# Side-chain preferences of a minibinder against a Fusobacterium DUF669 protein

A tryptophan on one of the target's helices marks the binding site considered here, which also takes in strands and loops rich in phenylalanine, asparagine and lysine. The target is a DUF669 domain-containing protein from Fusobacterium, and the binder is an 89-residue minibinder with three helices.

Target sequence: MSLADIFKELETTDFTTEKKDFSLKDGEYDGVIEKLEFKTNAKGTQWFSFTVNLIAENKKYFANLFMTEKTAKWNLTKFRDIIKSLTGEALTAEDFMNEVALAQRLNDNVVGKEITLVLETNKNGFQNFKFETDKMPF

Starting binder sequence: GLSGLSKELREAIYAGYNEGVDVFNKALALAKSDDDSEDEKAFFTDILMNAILAAIYFLKEKKDEIDDKEAKETIQLMIDHLESLFDSL

Predicted starting complex, target first:
């Protein structure tokens, strides 16, 4: 099956019920952190990623904090607040000199921690996340 | 294709893939909009990038759960496409 065949089938399929099964609606979810990673793709985009197991839903949620030029300041603030809440550690600028090493050492401290994941859709229809103690610009 | 999978699993996989494509199209529309500042566009783009990655991770999870070789190859094409879309943002 080619990619063109996939697109043709999408044009003829009703996804309404299946879309609800894939996506999570707005609300609060009890979760347990499975892992924390620092990722880089081939284009050089970088982000911290929390994998969260949602207890009642038996689903995974991937909470990604991107280090793009315009948004890294917001996302680093959020990341620091999350780590402080989960571990008690106050991260410093020196910790961010090597983000791969930082995520590796923090991973052992955050795995198994319980969080509340809050999903909220803005006026533009974009669903954002926060952990219970997070402060979000929107 | 995905013909070797149950109807429910096949439709769930297509829904996840379609959501990733729809999110990318929202990002294209956002880039063309005059209604938002460049800073707001950057913030909303992060939200959309996260949503595309969610679709990618969903497809990767389903690929790992499936034994059907043809279905796994089809899902990999979907993943490759969504990763290309993500990289264009």
């Amino acid at each position: 099956m080619s990619l063109a065949d996939i697109f043709k089938e999408l044009e003829t399929t009703d996804f309404t019920t299946e879309k609800k099964d894939f996506s999570l609606k707005d609300g609060e979810y009890d979760g347990v952190i499975e892992k924390l990673e620092f990722k880089t793709n081939a284009k050089g985009t970088q982000w911290f990623s929390f994998t969260v197991n949602l207890i009642a839903e038996n689903k995974k949620y991937f909470a990604n904090l991107f280090m793009t030029e315009k948004t890294a300041k917001w996302n680093l603030t959020k990341f620091r607040d999350i780590i402080k809440s989960l571990t008690g550690e106050a991260l410093t600028a020196e910790d961010f000199m090597n983000e791969v090493a930082l995520a590796q050492r923090l991973n052992d401290n955050v795995v198994g921690k319980e969080i509340t994941l809050v999903l909220e859709t803005n006026k533009n229809g974009f669903q954002n996340f926060k952990f219970e103690t997070d402060k979000m610009p929107f | 294709g995905l013909s070797g999978l149950s109807k429910e699993l096949r439709e769930a996989i297509y829904a996840g893939y379609n959501e990733g494509v729809d999110v990318f199209n929202k990002a294209l529309a956002l880039a063309k909009s005059d209604d938002d500042s460049e800073d707001e566009k950057a913030f909303f783009t992060d939200i959309l990038m996260n949503a595309i990655l969610a679709a990618i991770y969903f497809l990767k999870e389903k690929k790992d759960e499936i034994d059907d070789k043809e279905a796994k190859e089809t899902i990999q094409l979907m993943i490759d496409h969504l990763e290309s879309l993500f990289d264009s943002l």

All structures, and every gain, loss or lack of change described, are estimated by computation rather than measured.

In the starting model, the binder's second helix runs from that tryptophan, target W74, across strands bearing target F62, N64, F66 and F126. Its first helix lies against the target's N-terminal region, and its third reaches target N41 and W47. Each mutant is made from, and compared with, the best design so far, called the incumbent. Edits always refer to binder positions.

## E11W

Binder E11, in the first helix, rests against target E18, bringing like charges together. With tryptophan here, predicted affinity is essentially unchanged, and the starting design remains the incumbent. The indole meets target T13 and E18, while binder N18 loses touch with target L10. The charge repulsion apparently costs little.

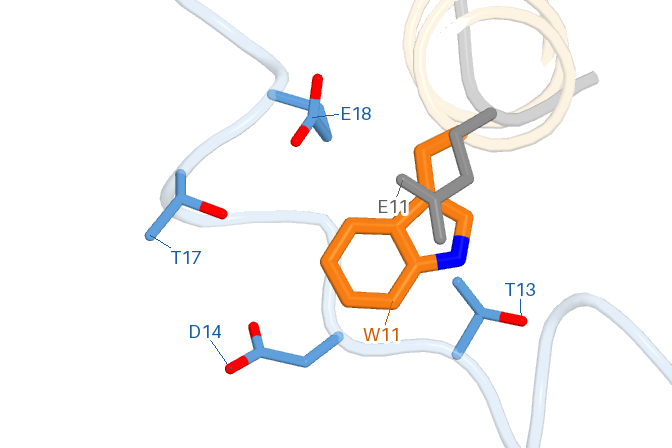
E11W near target T13, D14, T17 and E18, with the old side chain gray, the new one orange and target residues blue. Dashes in these pictures mark polar contacts in a single prediction; the text counts only contacts that most of the models share.

## F44S/D87P

Binder F44, in the second helix, lies against target N124 and F126. Binder D87, in the third, hydrogen-bonds to target N41 and has a backbone hydrogen bond with target K43. Serine and proline at these respective positions give far lower predicted affinity, and the pair is discarded.

The mutant cannot be placed reliably on the target. Serine removes aromatic surface and proline may distort the helix end, but their effects cannot be separated.

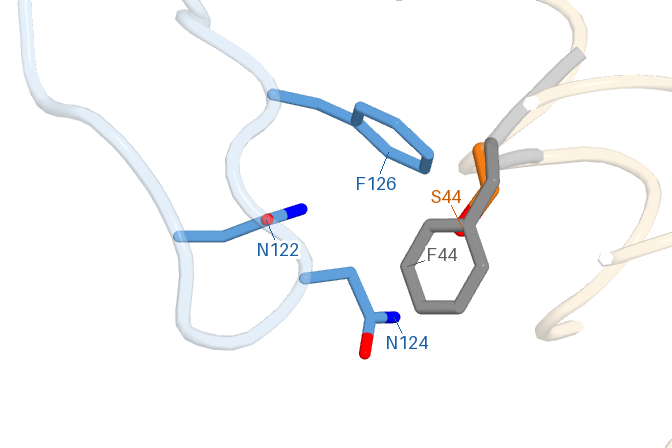
F44S beside target N122, N124 and F126.

## G16A

Binder G16, in the first helix, only grazes target F22. Alanine raises predicted affinity, and this mutant becomes the incumbent.

The added methyl group sits against the F22 ring. Elsewhere, binder F86 gains contact with target N41, and binder D87 loses its backbone bond with target K43. The benefit plausibly combines nonpolar contact with alanine's greater tendency to form helices.

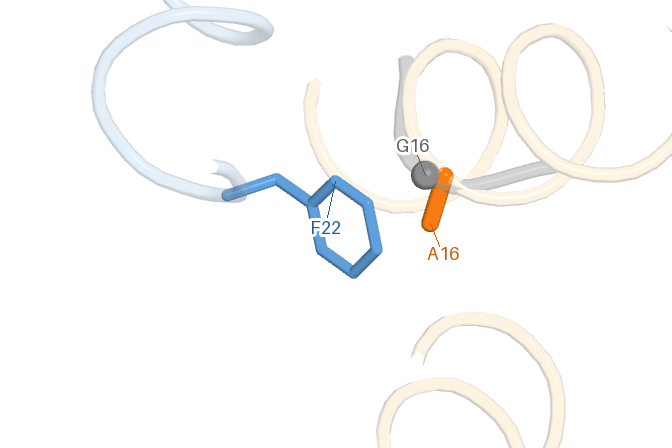
G16A with target F22.

## D36Y

Binder D36, in the loop between the first two helices, makes marginal contact with target N124. Predicted affinity is higher with tyrosine, so D36Y joins G16A in the incumbent.

The ring now lies against target N124, probably because it spans a gap that aspartate cannot. The gain comes despite binder N18 parting from target F15 and binder E19 losing its salt bridge to target K19.

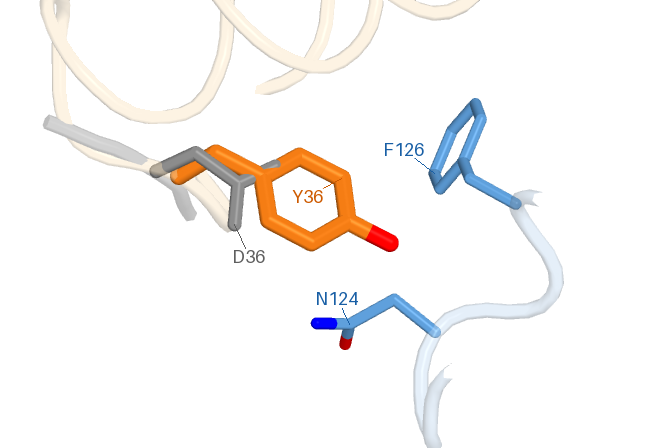
D36Y near target N124 and F126.

## N50Y/D87Y

Binder N50, midway along the second helix, hydrogen-bonds to target Y61 and N64 and to the backbone of target F62 and N64. Binder D87 bonds to target N41. When both become tyrosine, predicted affinity is far lower, and the incumbent stands.

No dependable model of the complex emerges. A rigid ring at position 50 might crowd the target strand, although the edit at 87 could also be responsible.

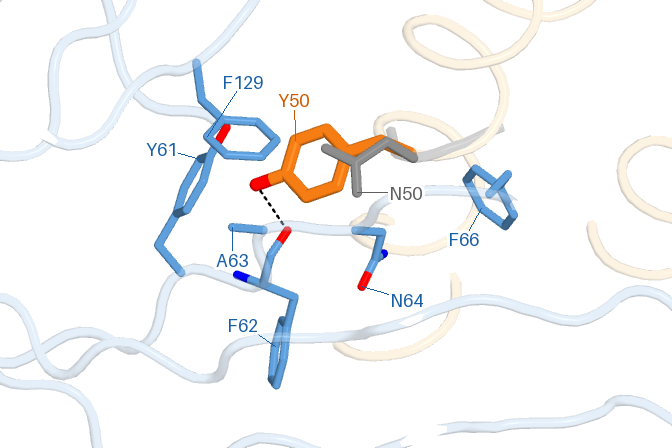
N50Y among target Y61, F62, A63, N64, F66 and F129.

## D87S

Binder D87, which touches and hydrogen-bonds to target N41, is here changed alone, to serine. The result is lower predicted affinity, and aspartate is retained.

Serine still bonds to target N41 and adds contact and a backbone hydrogen bond with target K43, so the contacts do not readily explain the loss. Aspartate's negative charge may be useful near that lysine, though no salt bridge is modelled.

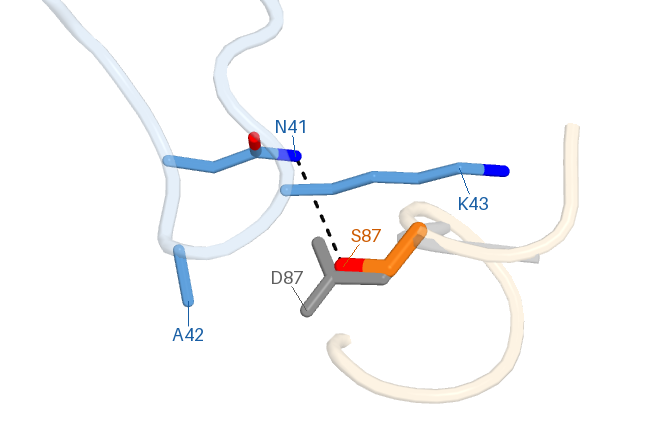
D87S beside target N41, A42 and K43.

## Y36L/F43M

Leucine replaces binder Y36, which rests on target N124, and methionine replaces binder F43, a second-helix residue that skims target T71 and N128 in the incumbent. This mutant has lower predicted affinity and is set aside.

Binder L36 scarcely reaches target N124, M43 only brushes target T71, and binder N50 loses its bond to target Y61. Losing the tyrosine contact would fit the D36Y result, but neither edit is tested alone.

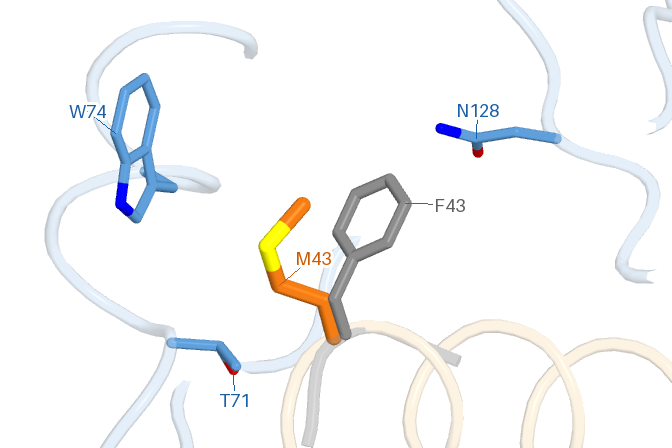
F43M near target T71, W74 and N128.

## F44E

Glutamate replaces the ring of binder F44, which contacts target N124 and F126. Predicted affinity stays about level, and the edit is not carried forward.

Glutamate keeps both neighbours and hydrogen-bonds to target N122 and N124, while binder N50 loses its bond to the backbone of target F62. The new polar interactions may compensate for the ring, suggesting that this position need not be aromatic.

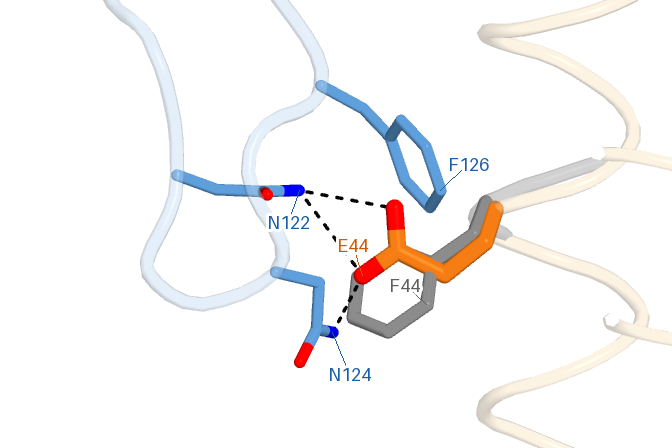
F44E with target N122, N124 and F126.

## E61Q/D87M

Binder E61, late in the second helix, forms a salt bridge with target K60, while binder D87 bonds to target N41. Changing them to glutamine and methionine lowers predicted affinity, so both acids stay.

Binder Q61 has no persistent partner, and M87 makes only a backbone hydrogen bond with target K43. Binder F86 also parts from target N41. Either lost polar interaction could contribute to the decline.

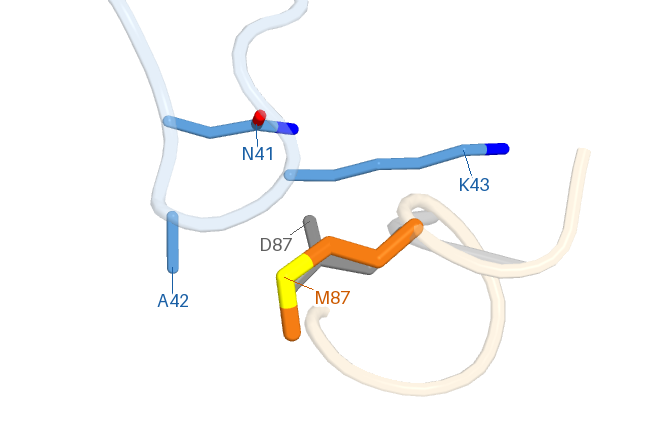
D87M beside target N41, A42 and K43.

## E11Q

In the incumbent, binder E11 has no lasting contact with the target. Its neutral counterpart, glutamine, leaves predicted affinity much the same and is not adopted. Binder Q11 and A15 both come to touch target E18. As with tryptophan, removing this charge seems to matter little.

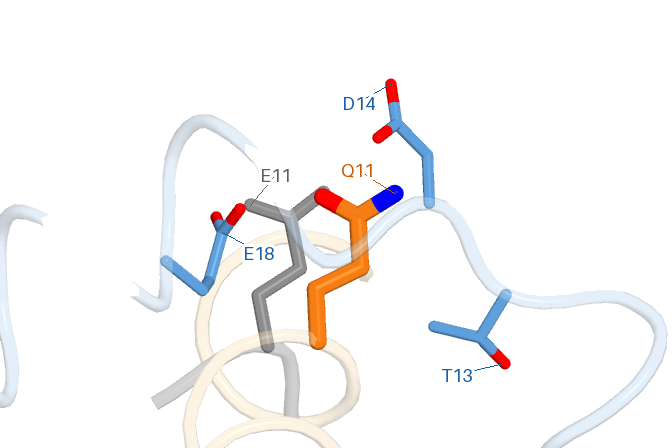
E11Q near target T13, D14 and E18.

## I47H

Binder I47, in the second helix, lies across target F126, Q127 and N128. Histidine makes no appreciable difference to predicted affinity, and isoleucine remains.

The imidazole contacts target F126 and hydrogen-bonds to target N128. Salt bridges form from binder E19 and D39 to target K19 and K70, respectively, but binder Y36 leaves target N124 and binder N50 loses some hydrogen bonding. These changes may roughly cancel.

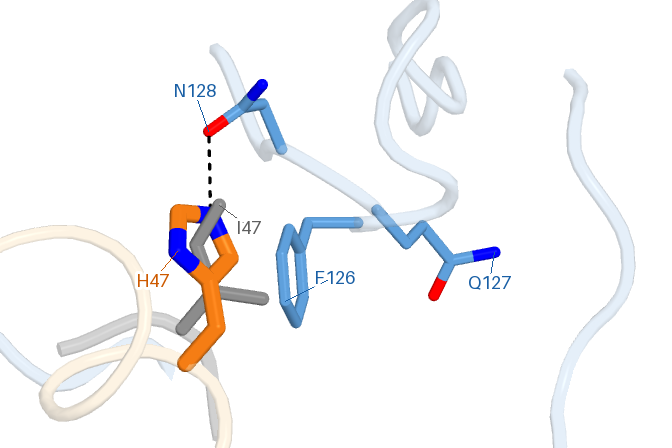
I47H with target F126, Q127 and N128.

## N50M/A54N

Methionine replaces binder N50, with its hydrogen bonds to target Y61, F62 and N64. One helical turn along, asparagine replaces binder A54, which touches target F22. Predicted affinity is higher, and both edits enter the incumbent.

Binder M50 settles against target A63, N64 and F129. Binder N54 contacts target F22 and F62 and hydrogen-bonds to the F62 backbone. The pair appears to move a backbone bond along the helix while adding flexible nonpolar bulk at 50, although neither edit can be credited alone.

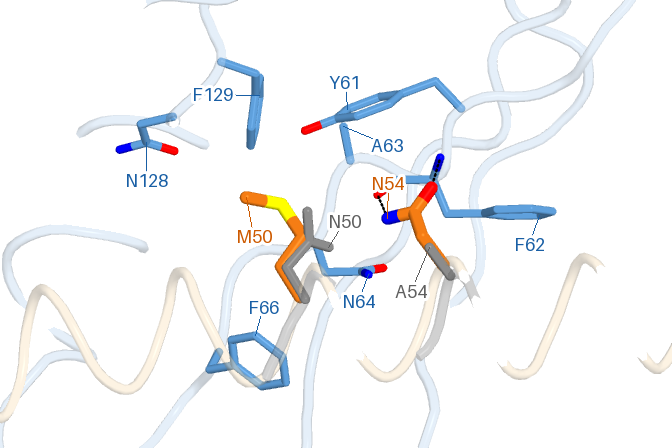
N50M/A54N among target Y61, F62, A63, N64, F66, N128 and F129.

## N54F

Phenylalanine replaces binder N54, which touches target F22 and F62 and bonds to the latter's backbone. Predicted affinity falls steeply, so asparagine is kept.

The ring meets both aromatic neighbours but cannot make the hydrogen bond, and binder M50 loses contact with target A63. Since alanine also lacked that bond in earlier incumbents, crowding may matter too, as may the absence of N50 to satisfy the target backbone.

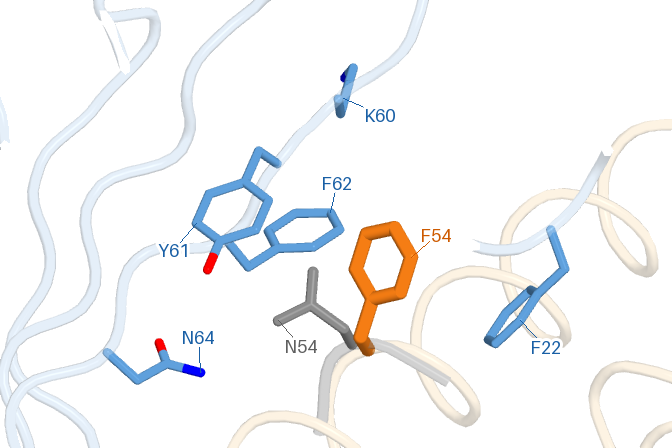
N54F near target F22, K60, Y61, F62 and N64.

## L2Y

Binder L2, in the N-terminal loop, has a backbone hydrogen bond with target E9. Predicted affinity is about equal with tyrosine, and the incumbent is unchanged. The new residue holds no stable contact with the target, which suggests that this peripheral bond contributes little.

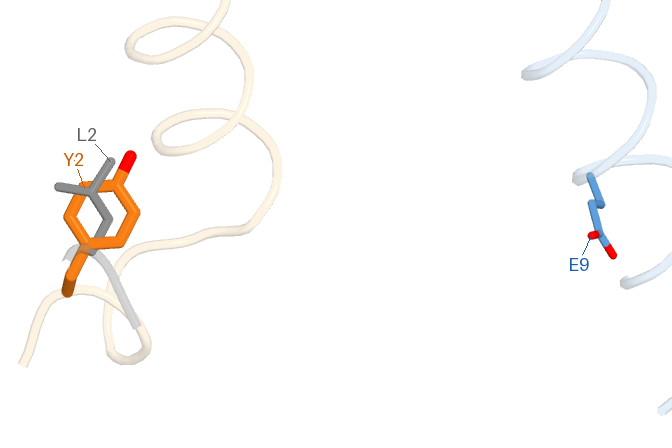
L2Y with target E9.

## D39E/F43L

Binder D39 and F43, early in the second helix, both lean on target W74 in the incumbent. Exchanging them for glutamate and leucine hardly moves predicted affinity, and neither edit is kept.

Both replacements still touch target W74, and binder I47 regains target Q127. Preserving an acid at 39 and a hydrophobic group at 43 may be enough here.

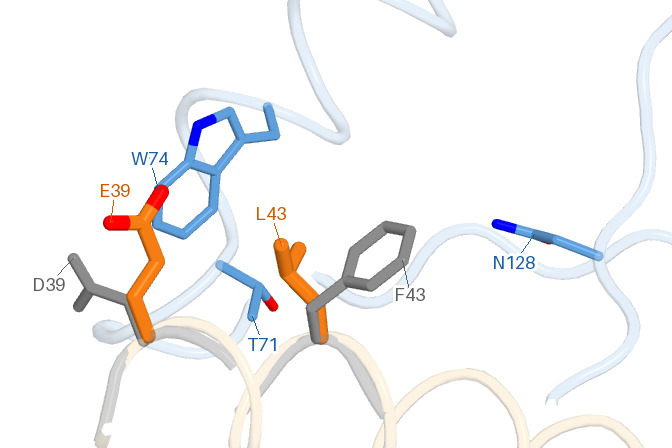
D39E/F43L near target T71, W74 and N128.

## L30P

Binder L30, in the first helix, has only glancing contact with target F126. Proline yields far lower predicted affinity and is not retained.

Binder P30 has no consistent target contact. Despite some gains elsewhere, binder M50 loses target A63 and binder N54 loses target F22. Proline lacks the amide hydrogen that a helix needs, so the damage probably passes through the binder's fold.

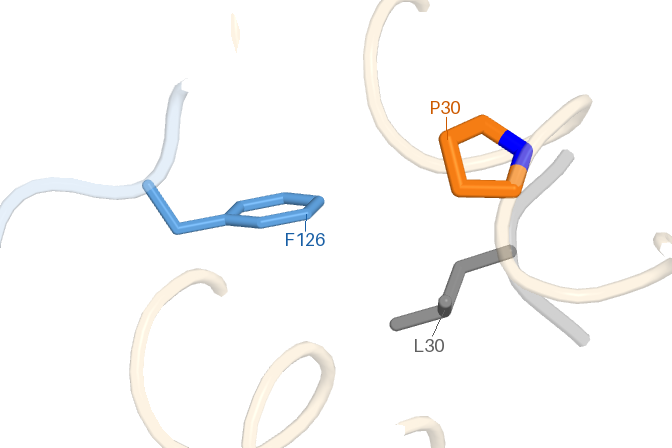
L30P beside target F126.

## G16A/D36Y/N50M/A54N

The best design overall carries these four edits. Its predicted affinity is far higher than that of the starting design, and its interface is modelled with confidence.

Final binder sequence: GLSGLSKELREAIYAAYNEGVDVFNKALALAKSDDYSEDEKAFFTDILMMAILNAIYFLKEKKDEIDDKEAKETIQLMIDHLESLFDSL

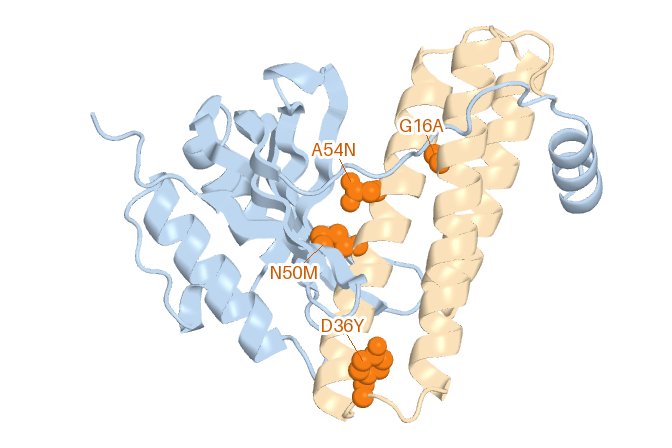
The whole final complex, with the target pale blue, the binder pale orange and the side chains that differ from the start as orange spheres.

The predictions favor a second helix that combines nonpolar contact with hydrogen bonding along the target's strands. That means methionine at binder position 50, against target A63 and F129, paired with asparagine at 54, bonded to the backbone of target F62. Around this centre they favor alanine at 16 against target F22, tyrosine at 36 against target N124, and aspartate at 87 beside target N41. An acid at 61, facing target K60, may also help. Binder D46, L53, Y57 and F86 contribute modelled contacts, but their preferences are untested.

Binder positions 2, 11, 39, 43, 44 and 47 each accept at least one alternative without predicted gain. The predictions argue against proline within a helix, a bulky ring at 54 and giving up the aspartate at 87. Serine at 44 and tyrosine at 50 also warrant caution, although each appears only alongside an edit at 87.